The target was a DUF302 domain-containing protein.

Target sequence: MKLSILIRILVLIAATCSWETQAMAADGLITIKSSFGPEDTMKRLEAEVKAKGLTVFARVDHAAGAAAVGLPLRPTDLIIFGNAKGGTPLMQQAQTVGIDLPLKALVWQDEQGATWLSYNDPAYLAGRHGVGEPATAAVTAMTGALHAIATKATTP

Starting minibinder sequence: SHGIKIVHGENWIALEYPTKNPNLEDIMELLAKAFKDGWKERTKGEKEDMTPNVAVLIRRDKGLTVYSIFFDFKSKRIKDKALEWIKEVLAQ

The two are predicted to dock like this:
């Protein structure tokens, strides 16, 4: 018996109230709770990025980097991905956007053991660099793609 | 309306509201009614799977925590029908 979309929405809304203290991240950061552990979330995330036809440019395992210098860090794993079709319209308006592209997402585990997926809001990045109306369609497409990838990576 | 901002793209809808929205319980009841029986009835007879993927997104904007209910639909056609329906529901 599959759960109705109604029950899933109600559970998600109720959980939102308990997440408020954990949403102390910087402006322009979008965060979603994962139903999976850090490794499985990243595996799903990479698979969804590839399924969308996007290129994975790099992975940065910050926890492994911390361990290599003898410092503790909970799972913190970055994936950098995108394509020129998505990013070029923004850089055509403001080349400095290139410091914030390609897009990236962070899978991380908090002190309570919960796994989170975080990424930059494309509208925030566009606003930061003064990217204007000619790139609105690209920003909207970027936003939808990120939300969809994040949703599929974090929910069964 | 209920203090909810509707944002959308080709295949998706996001309903955004502040963390301390005083209408949260009313919004939850409205959305529950819309997607329990209303959406099922509105999509009655459809051959496609009309069910979206749903997530709650947490965003911080100029010191304010903004929550979004994100709906990812299989096609623009389904999203357009859902957008019309959500607007009707929230106009109550």
């Amino acid at each position: 018996m599959k759960l109705s979309i109604l029950i899933r929405i109600l559970v998600l809304i109720a959980a939102t109230c308990s997440w408020e203290t954990q949403a102390m991240a910087a402006d322009g950061l979008i965060t979603i709770k994962s139903s999976f552990g850090p490794e499985d979330t990243m595996k799903r995330l990479e698979a969804e990025v590839k399924a969308k036809g996007l290129t994975v440019f790099a992975r940065v395992d910050h926890a492994a980097g911390a361990a290599a210098v003898g410092l503790p860090l909970r799972p913190t794993d970055l994936i950098i991905f995108g394509n020129a079709k998505g990013g070029t319209p923004l850089m055509q308006q403001a080349q400095t956007v290139g410091i914030d592209l390609p897009l990236k997402a962070l899978v991380w585990q908090d002190e309570q053991g919960a796994t989170w997926l975080s990424y930059n809001d494309p509208a925030y990045l566009a606003g930061r660099h003064g990217v204007g109306e000619p790139a609105t369609a690209a920003v909207t497409a970027m936003t939808g793609a990120l939300h969809a990838i994040a949703t599929k990576a974090t929910t069964p | 309306s209920h203090g909810i901002k509707i944002v959308h793209g080709e295949n998706w809808i996001a309903l955004e509201y502040p963390t301390k929205n005083p209408n949260l319980e009313d919004i939850m009841e409205l959305l529950a009614k819309a997607f329990k029986d209303g959406w099922k009835e509105r999509t009655k007879g459809e051959k496609e799977d009309m069910t979206p993927n749903v997530a709650v997104l947490i965003r911080r904007d100029k010191g304010l925590t903004v929550y979004s209910i994100f709906f990812d639909f299989k096609s623009k056609r389904i999203k357009d029908k859902a957008l019309e329906w959500i607007k009707e529901v929230l106009a109550q």

All structures here, and the verdicts on binding drawn from them, were computed rather than measured.

The binder with Ala55Ile, a substitution in its third strand, was predicted to underperform the starting design. Ala55 had rested against Thr151 in a target helix. With isoleucine, the binder could not be placed reliably, so there were no new contacts to read. A branched side chain may have been too bulky for a space that suited a methyl group. Alanine stayed.

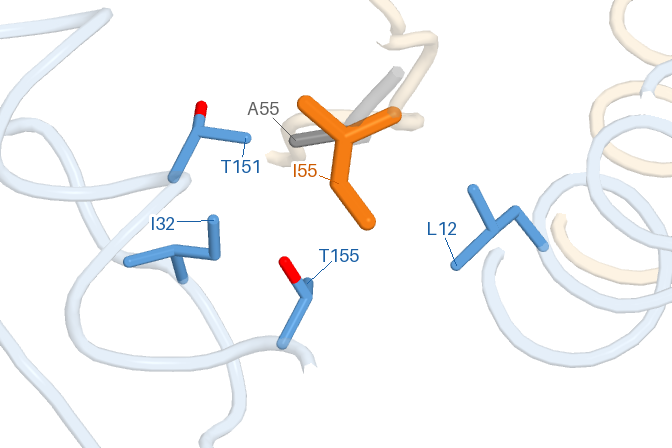
Ala55Ile near target Ile32 and Thr151, with the old side chain in gray, the new one in orange and target residues in blue. Only one of the repeated predictions is pictured each time, with dashes for its possible hydrogen bonds; the discussion ignores those that don't recur across predictions.

When the binder took on Tyr17Ala in its second strand and Phe71Glu in its fourth, the modelled result was a loss of binding. Neither original residue had touched the target consistently, and the variant's placement was uncertain. Removing two aromatic rings might have disturbed the binder's own fold, but neither substitution could be blamed individually. Both were dropped.

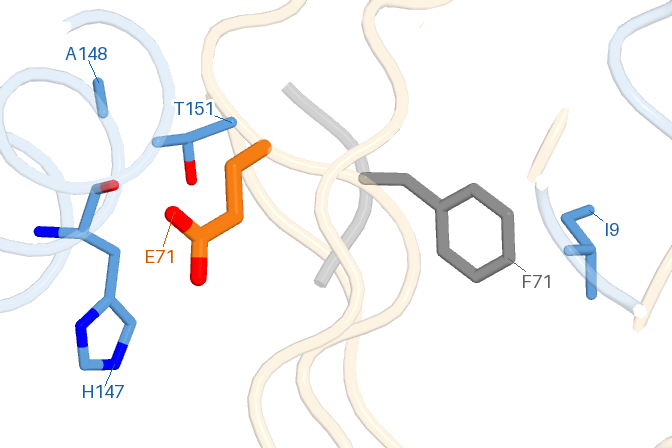
Phe71Glu, shown with target Ile9, His147, Ala148 and Thr151.

In terms of predicted binding, Ile27Leu in the first helix made the binder far superior to the starting design. Ile27 had lacked a steady partner, whereas leucine lay against Leu10 and Ala14 on the target's hydrophobic N-terminal helix. The whole binder shifted: its Leu31, Phe35 and Ala55 gained target Ile7, Leu3 and Ile32, respectively, while its Ala32, Val54 and Val56 lost target Leu6, Ile5 and Leu12. Leucine is the same size as isoleucine but branches farther from the backbone, so shape probably made the difference. This became the best design so far.

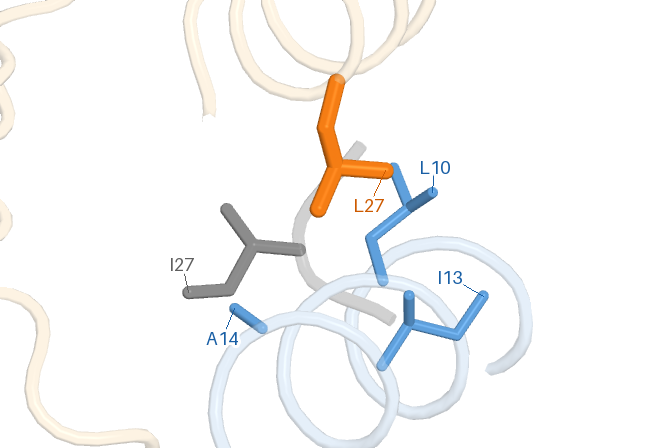
Ile27Leu beside target Leu10, Ile13 and Ala14.

The next step examined Ala55Met in the third strand, and computed binding was greatly diminished by it. Alanine had by now been touching both Ile32 and Thr151 of the target, while the methionine variant gave no trustworthy arrangement. Since even a flexible, unbranched side chain fared badly, the likely problem was volume. It was not kept.

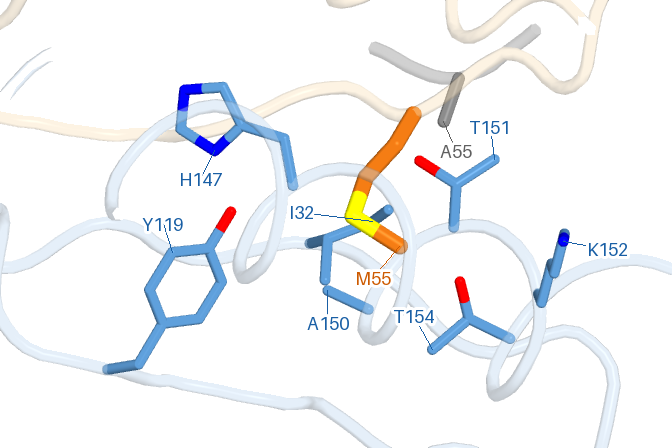
Ala55Met among target residues including Ile32, Tyr119, His147 and Thr151.

Variant Glu25Leu, altered in the first helix, behaved in the predictions as an improved binder. Glutamate had only grazed Lys33 and Trp116 on the target's strands, but leucine settled against both. An indole ring and the hydrocarbon stem of a lysine offer a largely nonpolar surface, which plausibly suited leucine better than a carboxylate. Leu25 was carried forward alongside Leu27.

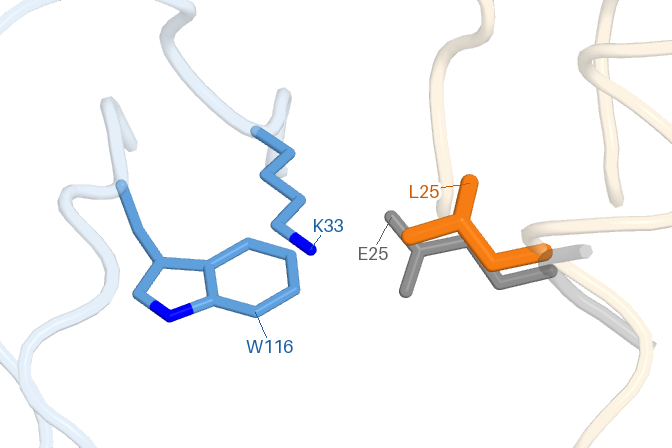
Glu25Leu with target Lys33 and Trp116.

Predicted affinity after His2Gly, in the binder's N-terminal loop, stood about level with that of the best design so far. Histidine had leaned on target Ile7 and Arg8, whereas glycine merely brushed target Val11. Elsewhere, binder Asn23 picked up target Trp19. Either the histidine contributed little or the changes offset each other, and His2 remained.

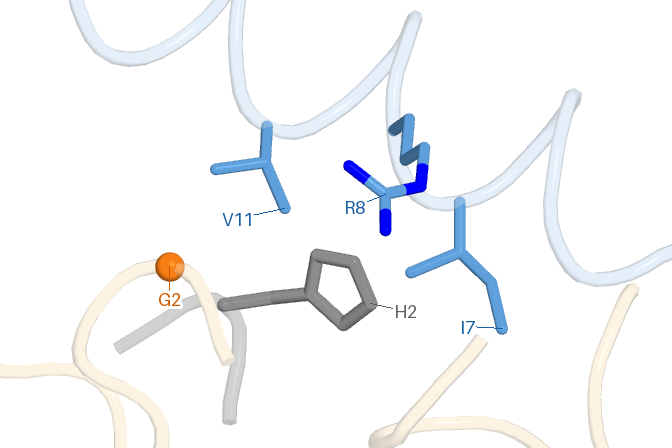
His2Gly near target Ile7, Arg8 and Val11.

The binder with Lys62Tyr, in the loop after the third strand, was predicted to underperform the best design so far. Lysine had made only glancing contact with target Asp27, and tyrosine formed a backbone hydrogen bond to it, so the contacts did not explain the decline. Losing a positive charge near an acidic residue was one possible cause. Lysine was retained.

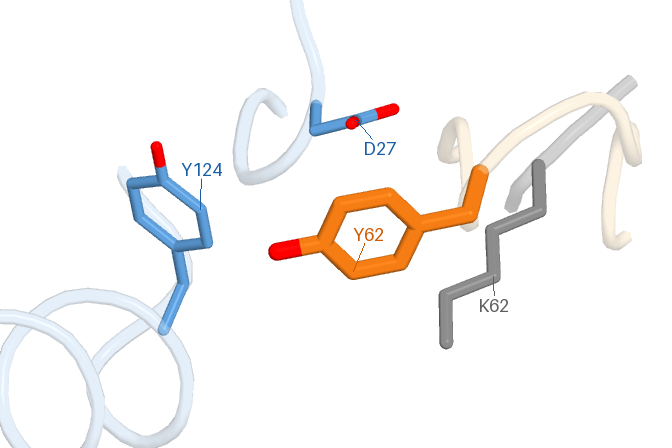
Lys62Tyr alongside target Asp27 and Tyr124.

When the binder took on His2Asp in its N-terminal loop, the result was essentially no change in computed binding. Aspartate touched target Val11 in place of Ile7 and Arg8. Binder Val89 also gained target Ser4, while binder Phe35 lost target Leu3. Together with the glycine result, this suggested a tolerant position. The substitution was not adopted.

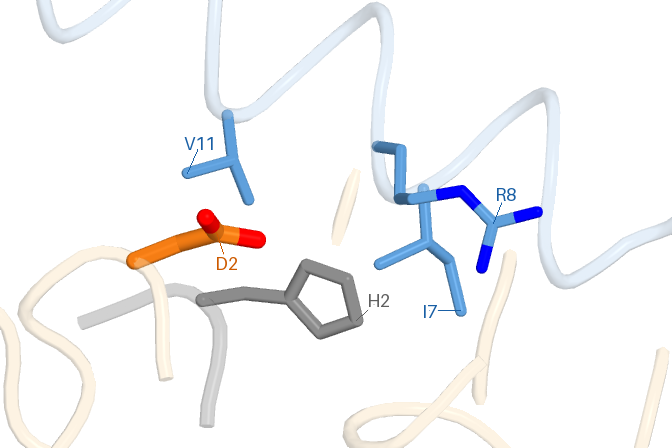
His2Asp with target Ile7, Arg8 and Val11.

For binding the target, Leu57Arg and Arg60Glu together, both in the third strand, were predicted to make the binder far inferior to the best design so far. Leu57 had sat against target Ile32 and His147, and Arg60 along the target loop from Met24 to Asp27. No dependable complex emerged for the variant. A charge in a hydrophobic site could have hurt, as could an acid near target Asp27, but this step did not separate the two. Both were discarded.

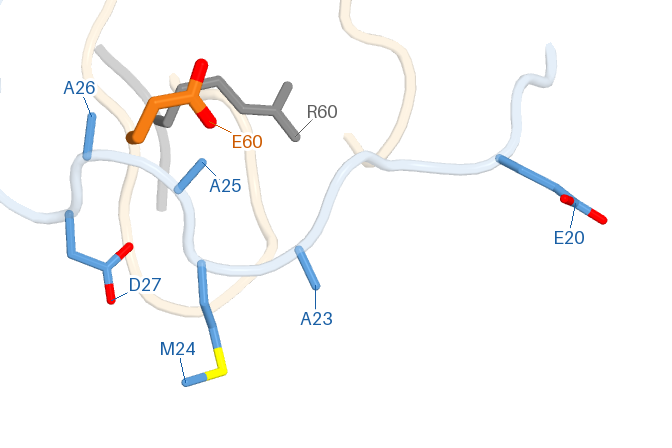
Arg60Glu beside target residues including Met24, Ala25, Ala26 and Asp27.

Leu57Ser was then examined in the same strand, and modelled binding was diminished by it. Serine still reached target Ile32 but no longer met His147. The site seemed to need a nonpolar side chain long enough to span both, so leucine stayed.

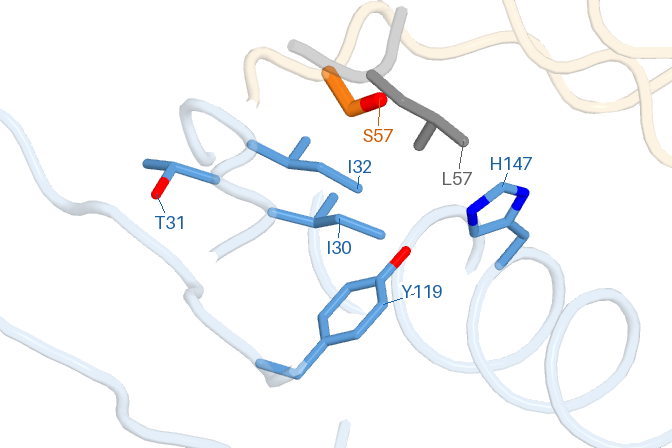
Leu57Ser among target Ile30, Thr31, Ile32, Tyr119 and His147.

Variant Leu25Lys, in the first helix, behaved computationally as a compromised binder. Lysine lay against target Lys33 and Trp116 just as leucine had, so the partners alone did not account for the loss. Repulsion from Lys33 may have contributed, and because leucine had now beaten both an acid and a base, a preference for nonpolar character seemed likely. Leu25 was kept.

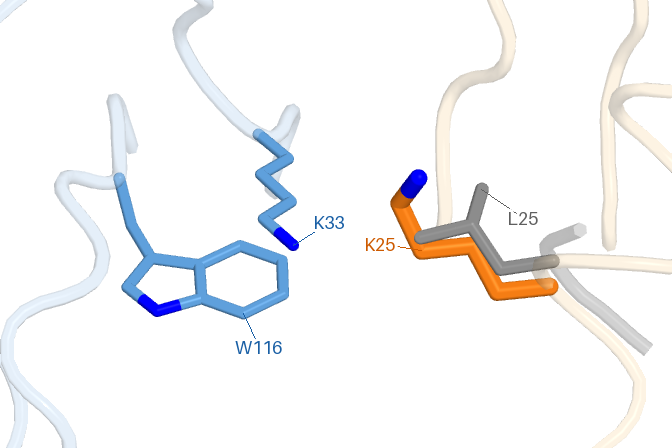
Leu25Lys next to target Lys33 and Trp116.

Expected affinity after Leu27Phe, also in the first helix, stood roughly level with that of the best design so far. In that design, Leu27 touched target Leu10 and Ile13, and the ring added Leu6 and Ile9. Binder Tyr17 and Asn21 gained contacts on the same target helix, including a hydrogen bond from Asn21 to the Ile13 backbone, but binder Leu31 and Phe35 lost their holds on Leu10 and Ile7. The larger residue apparently redistributed the packing without improving it, and leucine remained.

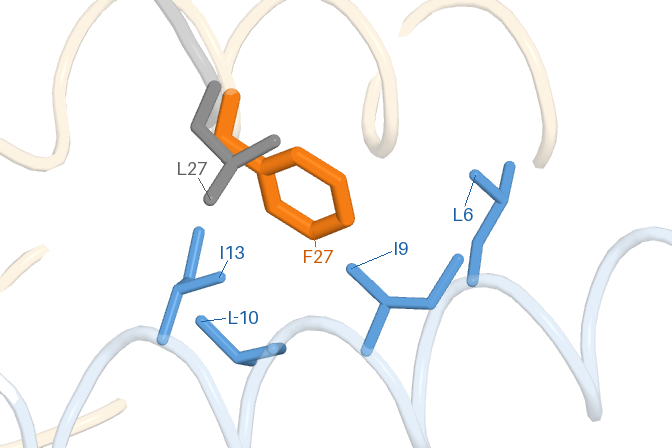
Leu27Phe with target Leu6, Ile9, Leu10 and Ile13.

The binder with Val89Trp, in its second helix, roughly matched the best design so far in predicted binding. Tryptophan preserved valine's contact with target Leu3 and added Ser4. Meanwhile, binder Leu24, Leu31 and Phe35 parted from target Ala14, Leu10 and Ile7, respectively. The local gain was perhaps cancelled by these losses farther along the target helix. Valine stayed.

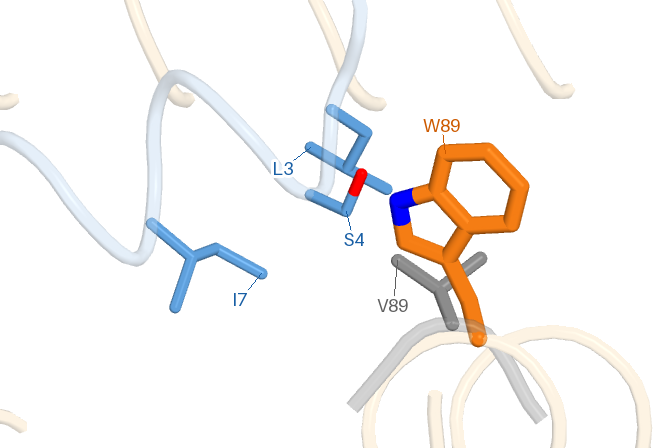
Val89Trp near target Leu3, Ser4 and Ile7.

When the binder took on Ala55Tyr in its third strand, the modelled result was a large loss of binding. Alanine had fitted against target Thr151, but with tyrosine the binder's position became uncertain. This agreed with the isoleucine and methionine results in suggesting a cramped site. Tyrosine was rejected.

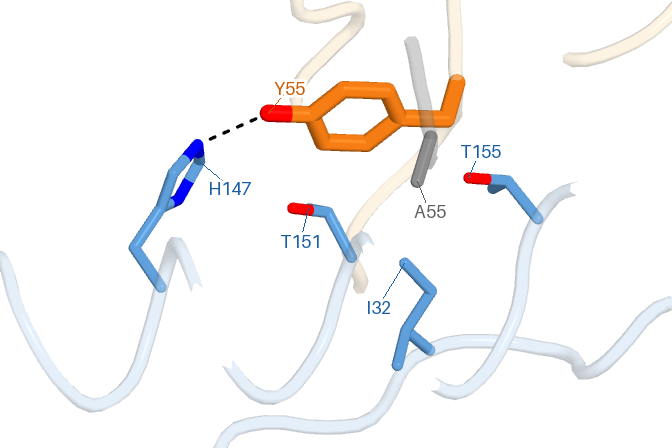
Ala55Tyr among target Ile32, His147, Thr151 and Thr155.

In terms of computed binding, Val56Trp in the third strand made the binder far inferior to the best design so far. Valine had only skimmed target Thr31 and Ile32. Tryptophan reached target Lys33 and Trp116, and binder Leu57 gained target Ile30, but binder Leu25 lost both its partners. The ring appeared to have displaced Leu25 from a patch that leucine served better, so valine was retained.

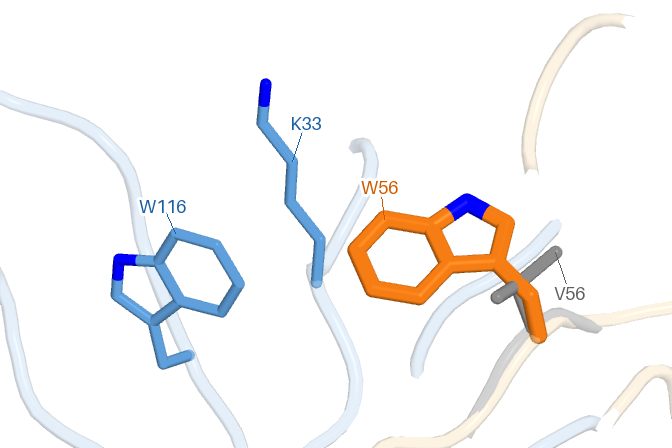
Val56Trp beside target Lys33 and Trp116.

Asn53Asp and Ala55Gly, both in the third strand, were examined together, and predicted binding was enhanced by them. Asparagine had scarcely reached target Thr151 and Lys152, whereas aspartate lay against Lys152 and formed a salt bridge with it. Glycine exchanged alanine's packing against target Thr151 for light contact with Ile32 and Thr151. The charge pair may have helped, and removing the methyl group may have eased crowding, but neither substitution was tested alone. Both were carried forward.

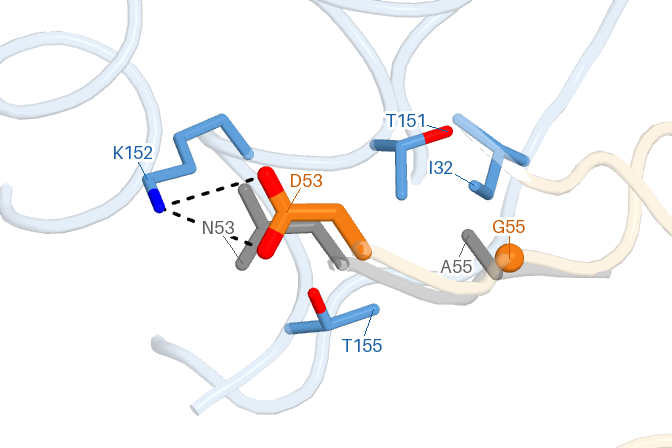
Asn53Asp and Ala55Gly with target Ile32, Thr151, Lys152 and Thr155.

The best design overall carried Glu25Leu, Ile27Leu, Asn53Asp and Ala55Gly. It was predicted to bind far better than the starting design, and its interface was modelled with confidence.

Final sequence: SHGIKIVHGENWIALEYPTKNPNLLDLMELLAKAFKDGWKERTKGEKEDMTPDVGVLIRRDKGLTVYSIFFDFKSKRIKDKALEWIKEVLAQ

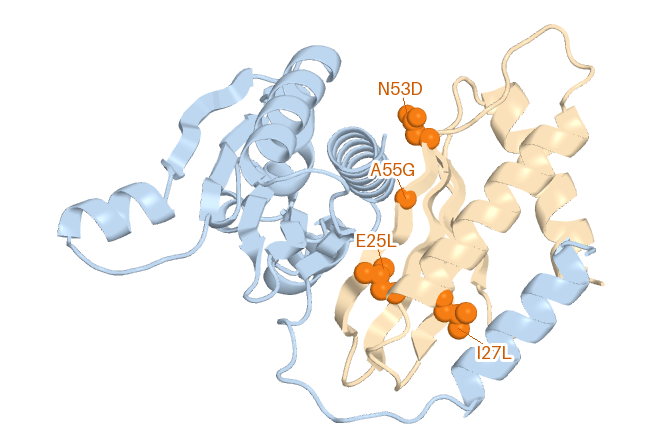
The whole final complex, with the target in pale blue, the binder in pale orange and the side chains that differ from the start as orange spheres.

The predictions favored a binder that covered the target's N-terminal helix with hydrophobic side chains. Leucine at binder position 27 served much better than isoleucine and about as well as phenylalanine, with binder Leu31 and Phe35 alongside. They also favored leucine over a charged residue at position 25, against target Lys33 and Trp116, and leucine at 57, between target Ile32 and His147. Next to it, binder Ile58 made a backbone hydrogen bond with target Thr31. Near target Thr151 and Lys152, the preferred combination was aspartate at 53 with glycine at 55.

The modelled results argued against side chains larger than alanine at binder position 55, tryptophan at 56, a small polar residue at 57 and tyrosine in place of Lys62. They also disfavored the paired replacements of binder Tyr17 and Phe71, and of Leu57 and Arg60. Binder positions 2 and 89 tolerated the substitutions tried, and extra bulk brought no predicted benefit where it cost packing elsewhere.